Side-chain changes in a nanobody directed at Pseudomonas phosphoenolpyruvate carboxykinase

The surface covered by the binder was mostly helical, with a hydrophobic patch beside a cluster of glutamates. It belonged to Pseudomonas phosphoenolpyruvate carboxykinase, of which the sequence below may be a single domain. The binder was a 126-residue nanobody, numbered sequentially rather than by an antibody scheme. All structures and outcomes were model predictions, and experiments might show otherwise.

Target: MGFNNFSDELAVLEIVRSANFVRPGKLTSGQIYLALIRLQSDVPAAGEFMAMIDELVKEGLLVSAAVLEHDISFPYVQHIVLGVTETGAAVLENLSFQADLFYM

Starting nanobody: QVQLQESGGGLVQAGGSLRLSCAASERTLSDYNVGWFRQGPGKEREFAAAIRWRTGRTYYADSVKGRFTISRDNDKNTVYLQMNSLKPDDTAVYYCAALPLGLPFLYFLLKLELYWGQGTQVTVSS

A model of the two together, with the target as the first chain:
Amino acid sequence: MGFNNFSDELAVLEIVRSANFVRPGKLTSGQIYLALIRLQSDVPAAGEFMAMIDELVKEGLLVSAAVLEHDISFPYVQHIVLGVTETGAAVLENLSFQADLFYM
Amino acid sequence: QVQLQESGGGLVQAGGSLRLSCAASERTLSDYNVGWFRQGPGKEREFAAAIRWRTGRTYYADSVKGRFTISRDNDKNTVYLQMNSLKPDDTAVYYCAALPLGLPFLYFLLKLELYWGQGTQVTVSS
């Protein structure tokens, strides 16, 4: 089941950017996942999603303040995400421009 | 710098299959995310498929989903593109591309910081 598309990553970047614009603050990986679930009918499994957030942080697209240790009620290690980096915002903007051309 | 060499291209009838190979030298592909692009006659080079090396997660353009499969063989330092149910519209030069780990994977869509192979021609006859 290896079919993924880039829409999950783009949606995550947009969720984080939009949340910081409205209400500056911290988002856990779990809160971002819940937001993604509300926006999309087809989302990665929780473990795959947590790995994706970790990749976005390591790639310099998301700012992580800390890592929360897992517990029994949520058995995944989570990032505390402060926002989208300048690089993340630039990627999102360039890809939004390309998507507009695609719909033309 | 990583050096990429594609192989496996050729002429095939519509409905047929081909497997492309991208072999790396001078560096190991375990330091890169790898993808495939294609450029049809008179068209821009477009994304076809990519694989995240660390997680194995795969990504496909809508035009090839369900027909193409990207995979890797770490022991052979090689990435493959299995192409099934080929159509004349799949006629293109296919390029392997490598993106250093640590750079944004989304750079595949922007064609930023990619190391390119030389390309291999695929021609699908009707």

At the outset, the binder's CDR2 loop faced the target's E9, E55 and E59, while CDR3 lay across the target's F6, L10, L61, V91 and L95. Framework residue F47 also rested on target F6. Each round altered the parent sequence, meaning the best design up to that point.

1. Applied to the parent sequence, Y107->W in CDR3 was predicted to disfavor binding. The tyrosine had packed against target V91, whereas tryptophan only grazed V91 and T87. The larger ring probably could not settle as closely on the helix, and tyrosine was retained.

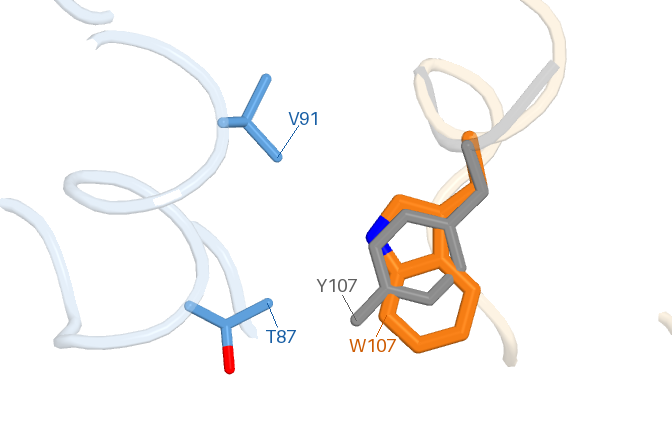
Y107->W beside target T87 and V91, with the old side chain gray, the new one orange and target residues blue. Each close-up shows one of several predicted models, with close polar atoms joined by dashes; the description keeps to bonds found in a majority of the models.

2. With L103->R in CDR3, the complex was expected to be more stable. Both leucine and arginine made only glancing contact with target E59. A positive charge near this acidic surface may have helped, although no salt bridge appeared to support that reading. R103 entered the parent sequence.

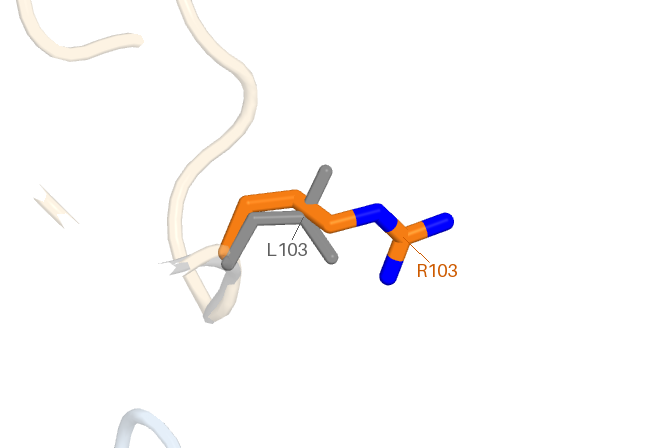
L103->R, with no target residue near enough to be drawn.

3. The R54->Q/P104->S variant showed greatly reduced predicted binding. In the parent, R54 of CDR2 formed a salt bridge with target E55, despite the like charge of target K58 nearby, and P104 of CDR3 packed against target L61. The variant, lacking both that positive charge and the rigid proline ring, could not be placed reliably on the target. It was discarded, with neither change singled out as the cause.

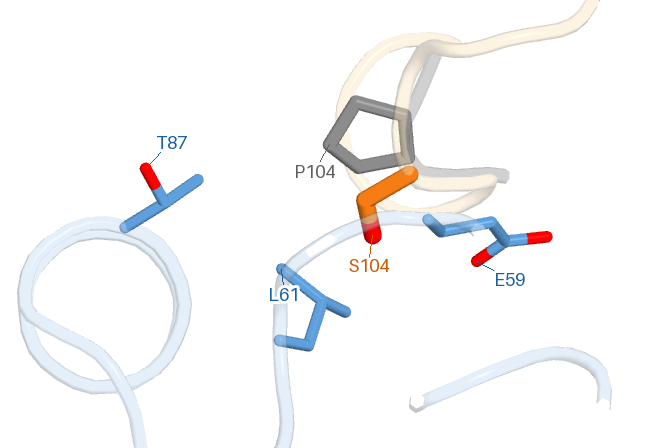
P104->S laid onto the parent's pose, near target E59, L61 and T87.

4. Applied to the parent sequence, R57->K/Y59->W in CDR2 strongly disfavored binding in the model. R57 had formed salt bridges with target D8 and E48 and a hydrogen bond to the backbone of target N5, but lysine found no lasting partner. Tryptophan still lay against target N5 and F6, yet lost the tyrosine's packing and hydrogen bond with target E9. Either loss could have mattered, and neither change was kept.

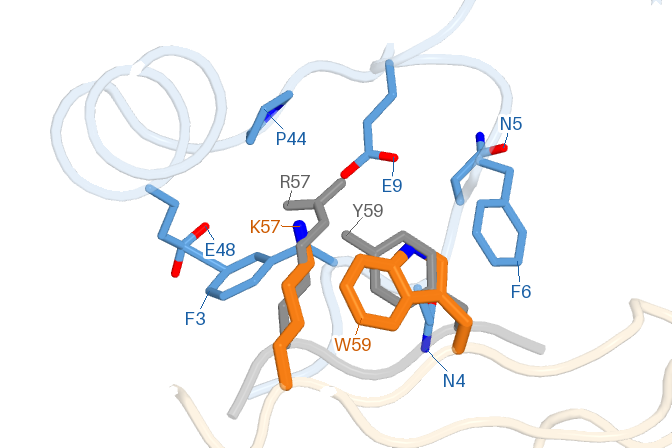
R57->K/Y59->W near target N5, F6, E9 and E48.

5. With L109->I in CDR3, the modelled complex was less stable. Isoleucine preserved the packing against target F6 and L95 but no longer reached target F3. The two side chains are equally large, so branching closer to the backbone may have spoiled the fit. Leucine stayed.

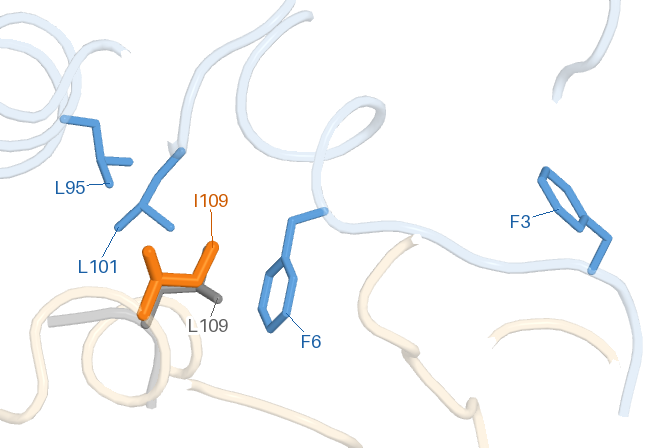
L109->I among target F3, F6 and L95.

6. The R54->F/Y59->F variant showed much weaker computed binding. Binder F54 lost the salt bridge to target E55 and made no consistent contact. Binder F59 kept the ring's packing but had no hydroxyl to offer target E9. Meanwhile, the binder's R57 left target D8 and E48 for E55. The pair was rejected, its cost plausibly arising from this disturbed polar network.

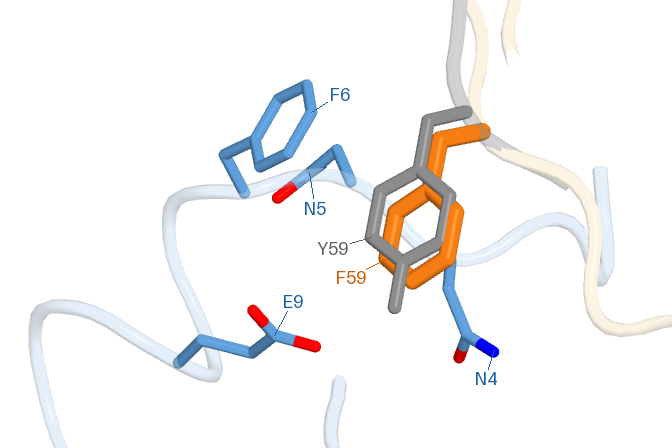
Y59->F against target N4, N5, F6 and E9.

7. Applied to the parent sequence, R52->Y/F108->P was predicted to disfavor binding severely. R52 of CDR2 had formed salt bridges with target E9, E55 and E59, while F108 of CDR3 only brushed target F6. The variant had no well-defined binding position and was dropped. Removing a positive charge from among the glutamates was a likely cause, but proline could also have distorted CDR3.

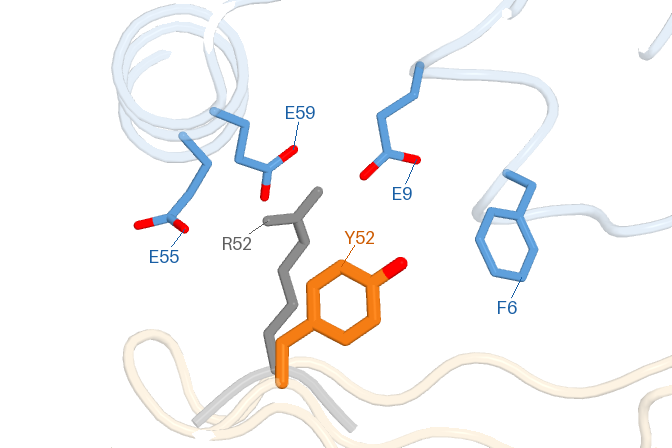
R52->Y laid onto the parent's pose, among target F6, E9, E55 and E59.

8. With R54->S/P104->S, the complex was expected to be far less stable. As in round 3, the side chains that had engaged target E55 and L61 were replaced, and no dependable arrangement emerged. Serine at binder position 54 did not rescue the combination, so the parent stood.

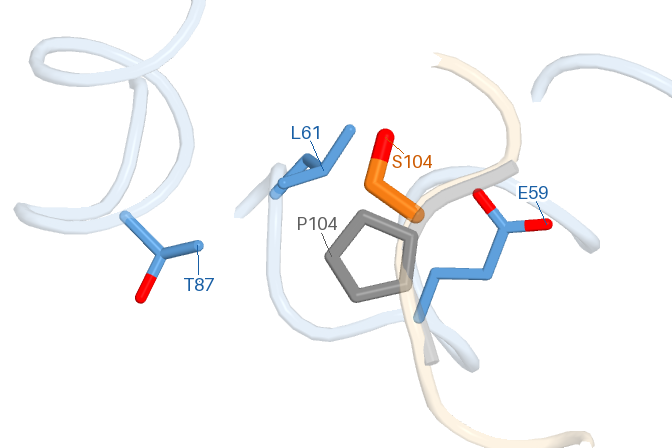
P104->S superimposed on the parent's pose, beside target E59, L61 and T87.

9. The G102->A variant, changed in CDR3, showed reduced predicted binding. Glycine and alanine both lay at the fringe of the interface, just touching target K58 and E59. The contacts did not explain the loss, and glycine was kept.

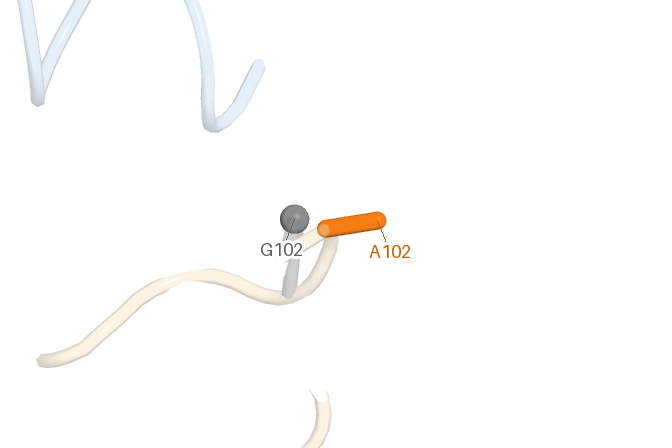
G102->A, with no target residue within drawing distance.

10. Applied to the parent sequence, R54->Y/P104->Y heavily disfavored modelled binding. Aromatic rings replaced the binder's partners for target E55 and L61, and the variant could not be positioned with confidence. Large side chains thus served this pair of positions no better than small polar ones, and both were discarded.

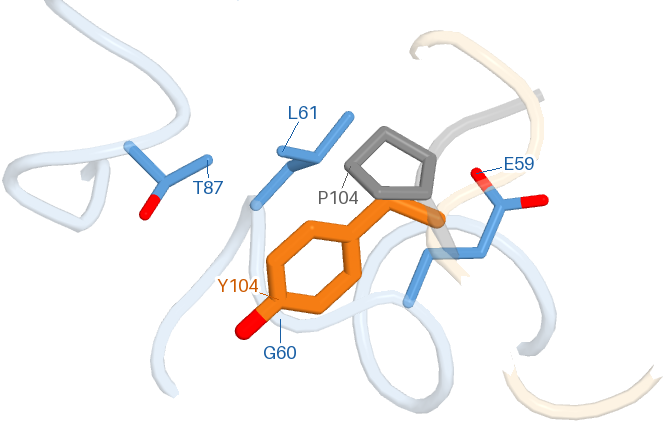
P104->Y near target E59, G60, L61 and T87.

11. With R57->F in CDR2, the computed complex was more stable. The arginine's salt bridges to target D8 and E48 and its hydrogen bond to the target's N5 backbone gave way to packing against target N4, E48 and A51. Exposed salt bridges often contribute little because water competes for the charges, so a ring covering this surface may have been worth more. F57 joined R103 in the parent sequence.

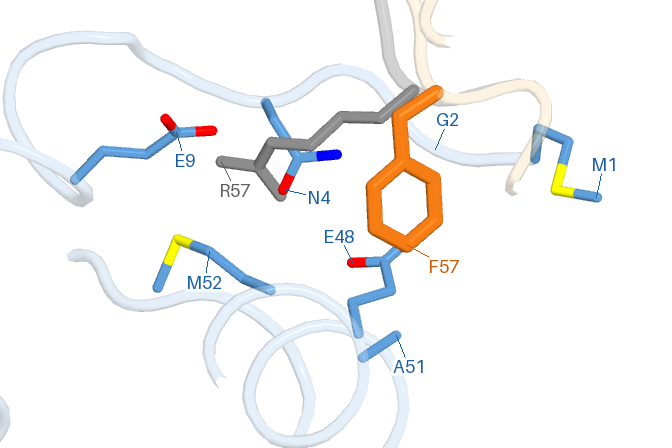
R57->F near target N4, E48, A51 and M52.

12. The Y59->N variant showed sharply reduced predicted binding. Asparagine hydrogen-bonded to the backbone of target N4 and packed against target N4, N5 and F6, but lost contact with target E9. This lone change suggested that the tyrosine's ring and its reach to E9 were valuable, and Y59 remained.

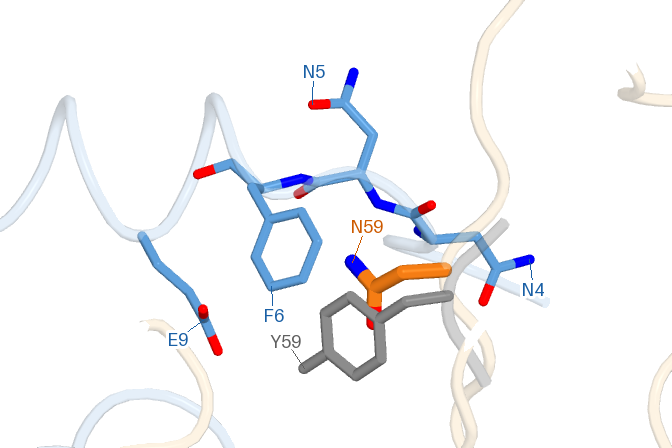
Y59->N beside target N4, N5, F6 and E9.

13. Applied to the parent sequence, G102->D was roughly binding-neutral in the model. Aspartate, like glycine, only skimmed target K58 and E59. Since it was tolerated where alanine was not, simple lack of room could not explain round 9. Attraction to K58 may have offset some cost, though no salt bridge formed. The change was not adopted.

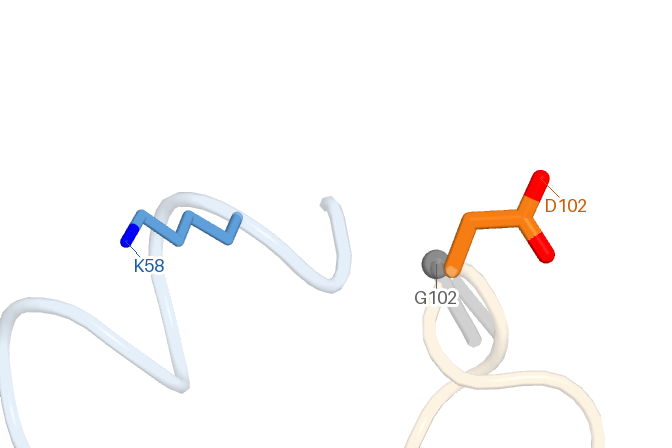
G102->D near target K58.

14. With P104->Y, the complex was expected to be much less stable. Proline had rested on target L61, while the tyrosine variant had no clear placement. This change alone was therefore damaging, and could have accounted for round 10 without the change at binder position 54. Proline, which probably both shaped CDR3 and fitted a confined space, was retained.

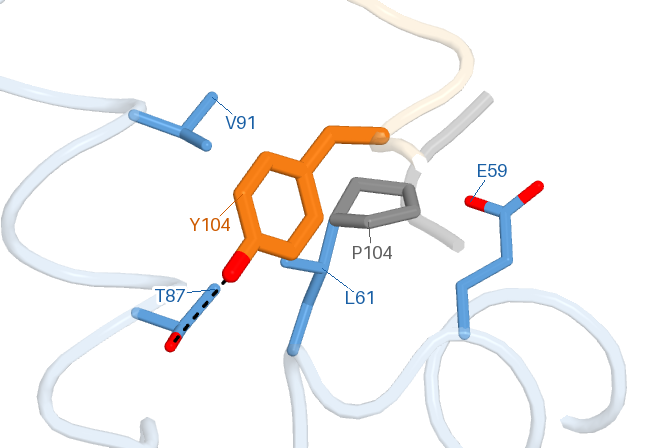
P104->Y beside target E59, L61, T87 and V91.

15. The Y59->D variant showed reduced computed binding and was set aside. Aspartate hydrogen-bonded to the backbone of target N5 and F6 and packed against both, but again contact with target E9 vanished. The penalty was smaller than with asparagine, perhaps because a carboxylate pairs well with the free backbone NH groups at the start of a helix.

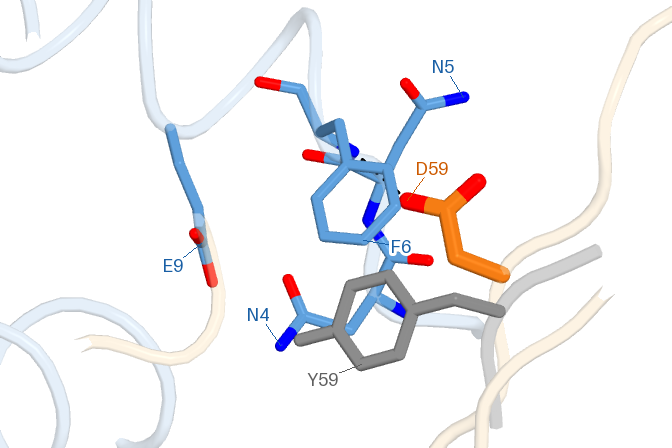
Y59->D next to target N4, N5, F6 and E9.

16. Applied to the parent sequence, F105->W in CDR3 was predicted to disfavor binding strongly. F105 had packed against target F6 while its backbone hydrogen-bonded to target E59. With tryptophan, the binding geometry became uncertain, suggesting that this site could not accommodate the wider ring. Phenylalanine stayed.

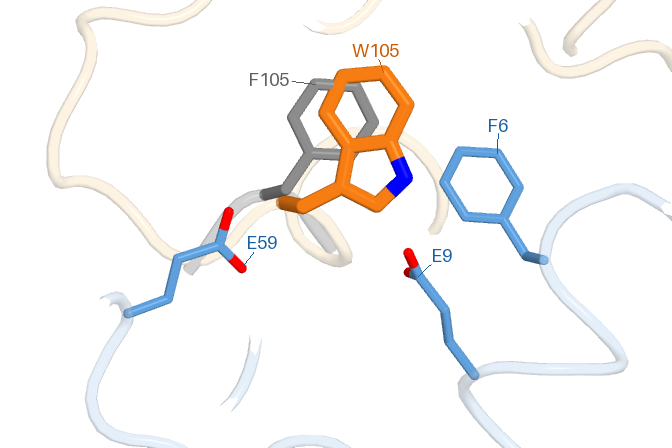
F105->W among target F6, E9 and E59.

17. With F57->L/Y107->R, the modelled complex was far less stable. Leucine packed against target E48 and M52 but gave up target N4 and A51. Arginine lost the tyrosine's contact with target V91, a nonpolar partner ill suited to a charge. The two effects could not be separated, and both aromatic residues were kept.

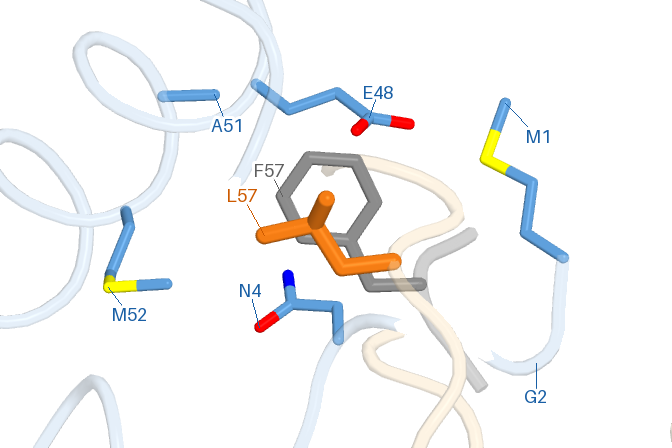
F57->L near target N4, E48, A51 and M52.

18. The G56->D/L109->V variant showed weaker predicted binding and was rejected. In CDR2, aspartate just reached target M1, where glycine had made no regular contact. Valine touched target F6 and L95, as leucine did in this parent. A poorer fit from early branching would agree with round 5, but losing the flexible glycine might also have contributed.

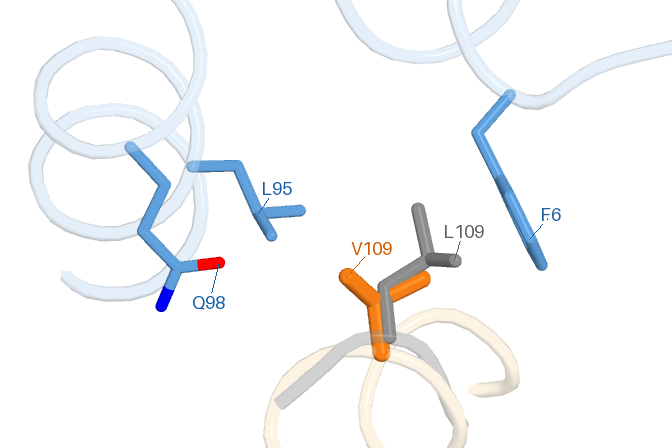
L109->V beside target F6, L95 and Q98.

19. Applied to the parent sequence, P100->E/L106->E in CDR3 favored binding in the model. Neither proline nor glutamate at binder position 100 engaged the target consistently. Binder E106 kept the leucine's packing against target F6 and V91 and exchanged target L10 for L95, but brought a negative charge near target E9 and E59. These contacts did not explain the gain, and neither change could be credited alone. Both were carried forward.

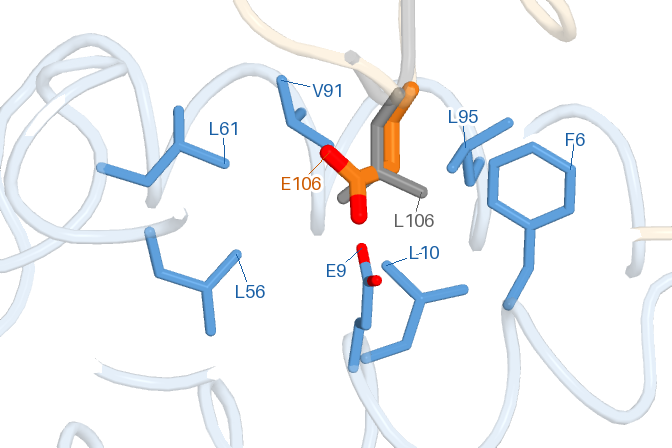
L106->E among target F6, E9, L10, V91 and L95.

The best design overall came from round 19 and carried R57->F/P100->E/L103->R/L106->E. It was predicted to bind far better than the starting nanobody, with a confidently modelled interface.

Final nanobody: QVQLQESGGGLVQAGGSLRLSCAASERTLSDYNVGWFRQGPGKEREFAAAIRWRTGFTYYADSVKGRFTISRDNDKNTVYLQMNSLKPDDTAVYYCAALELGRPFEYFLLKLELYWGQGTQVTVSS

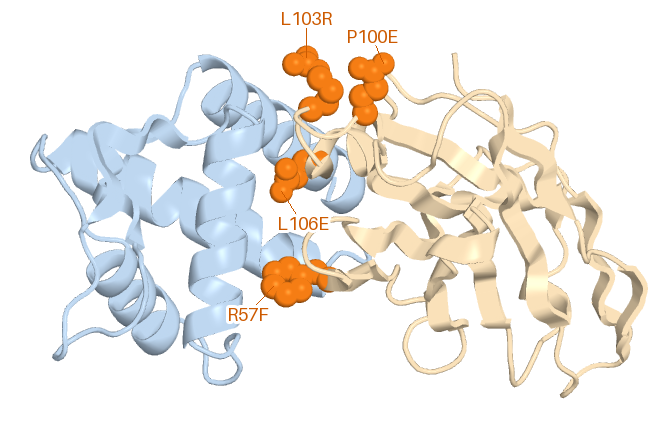
The final complex, with the target pale blue, the binder pale orange and side chains that differ from the start as orange spheres.

Against this target, the predictions favored a CDR2 that combined charge with aromatic packing. Binder R52 and R54 met the target's glutamates, although neither was changed alone. Tyrosine at binder position 59 covered target F6 and hydrogen-bonded to target E9, a bond lost with every replacement tried. At binder position 57, phenylalanine against target E48 and A51 was preferred to a salt-bridging arginine.

In CDR3, the predictions favored closely fitted, largely nonpolar side chains: binder P104 on target L61, F105 on target F6, Y107 on target V91, and L109 on target F6 and L95. Binder L110 and F47 added packing but went untested. Arginine was favored at binder position 103, and glutamates at 100 and 106 were supported only as a pair. The changes to avoid, on these predictions, were bulkier rings at binder positions 104, 105 and 107, early branching at 109, alanine at 102 and any loss of the tyrosine at 59.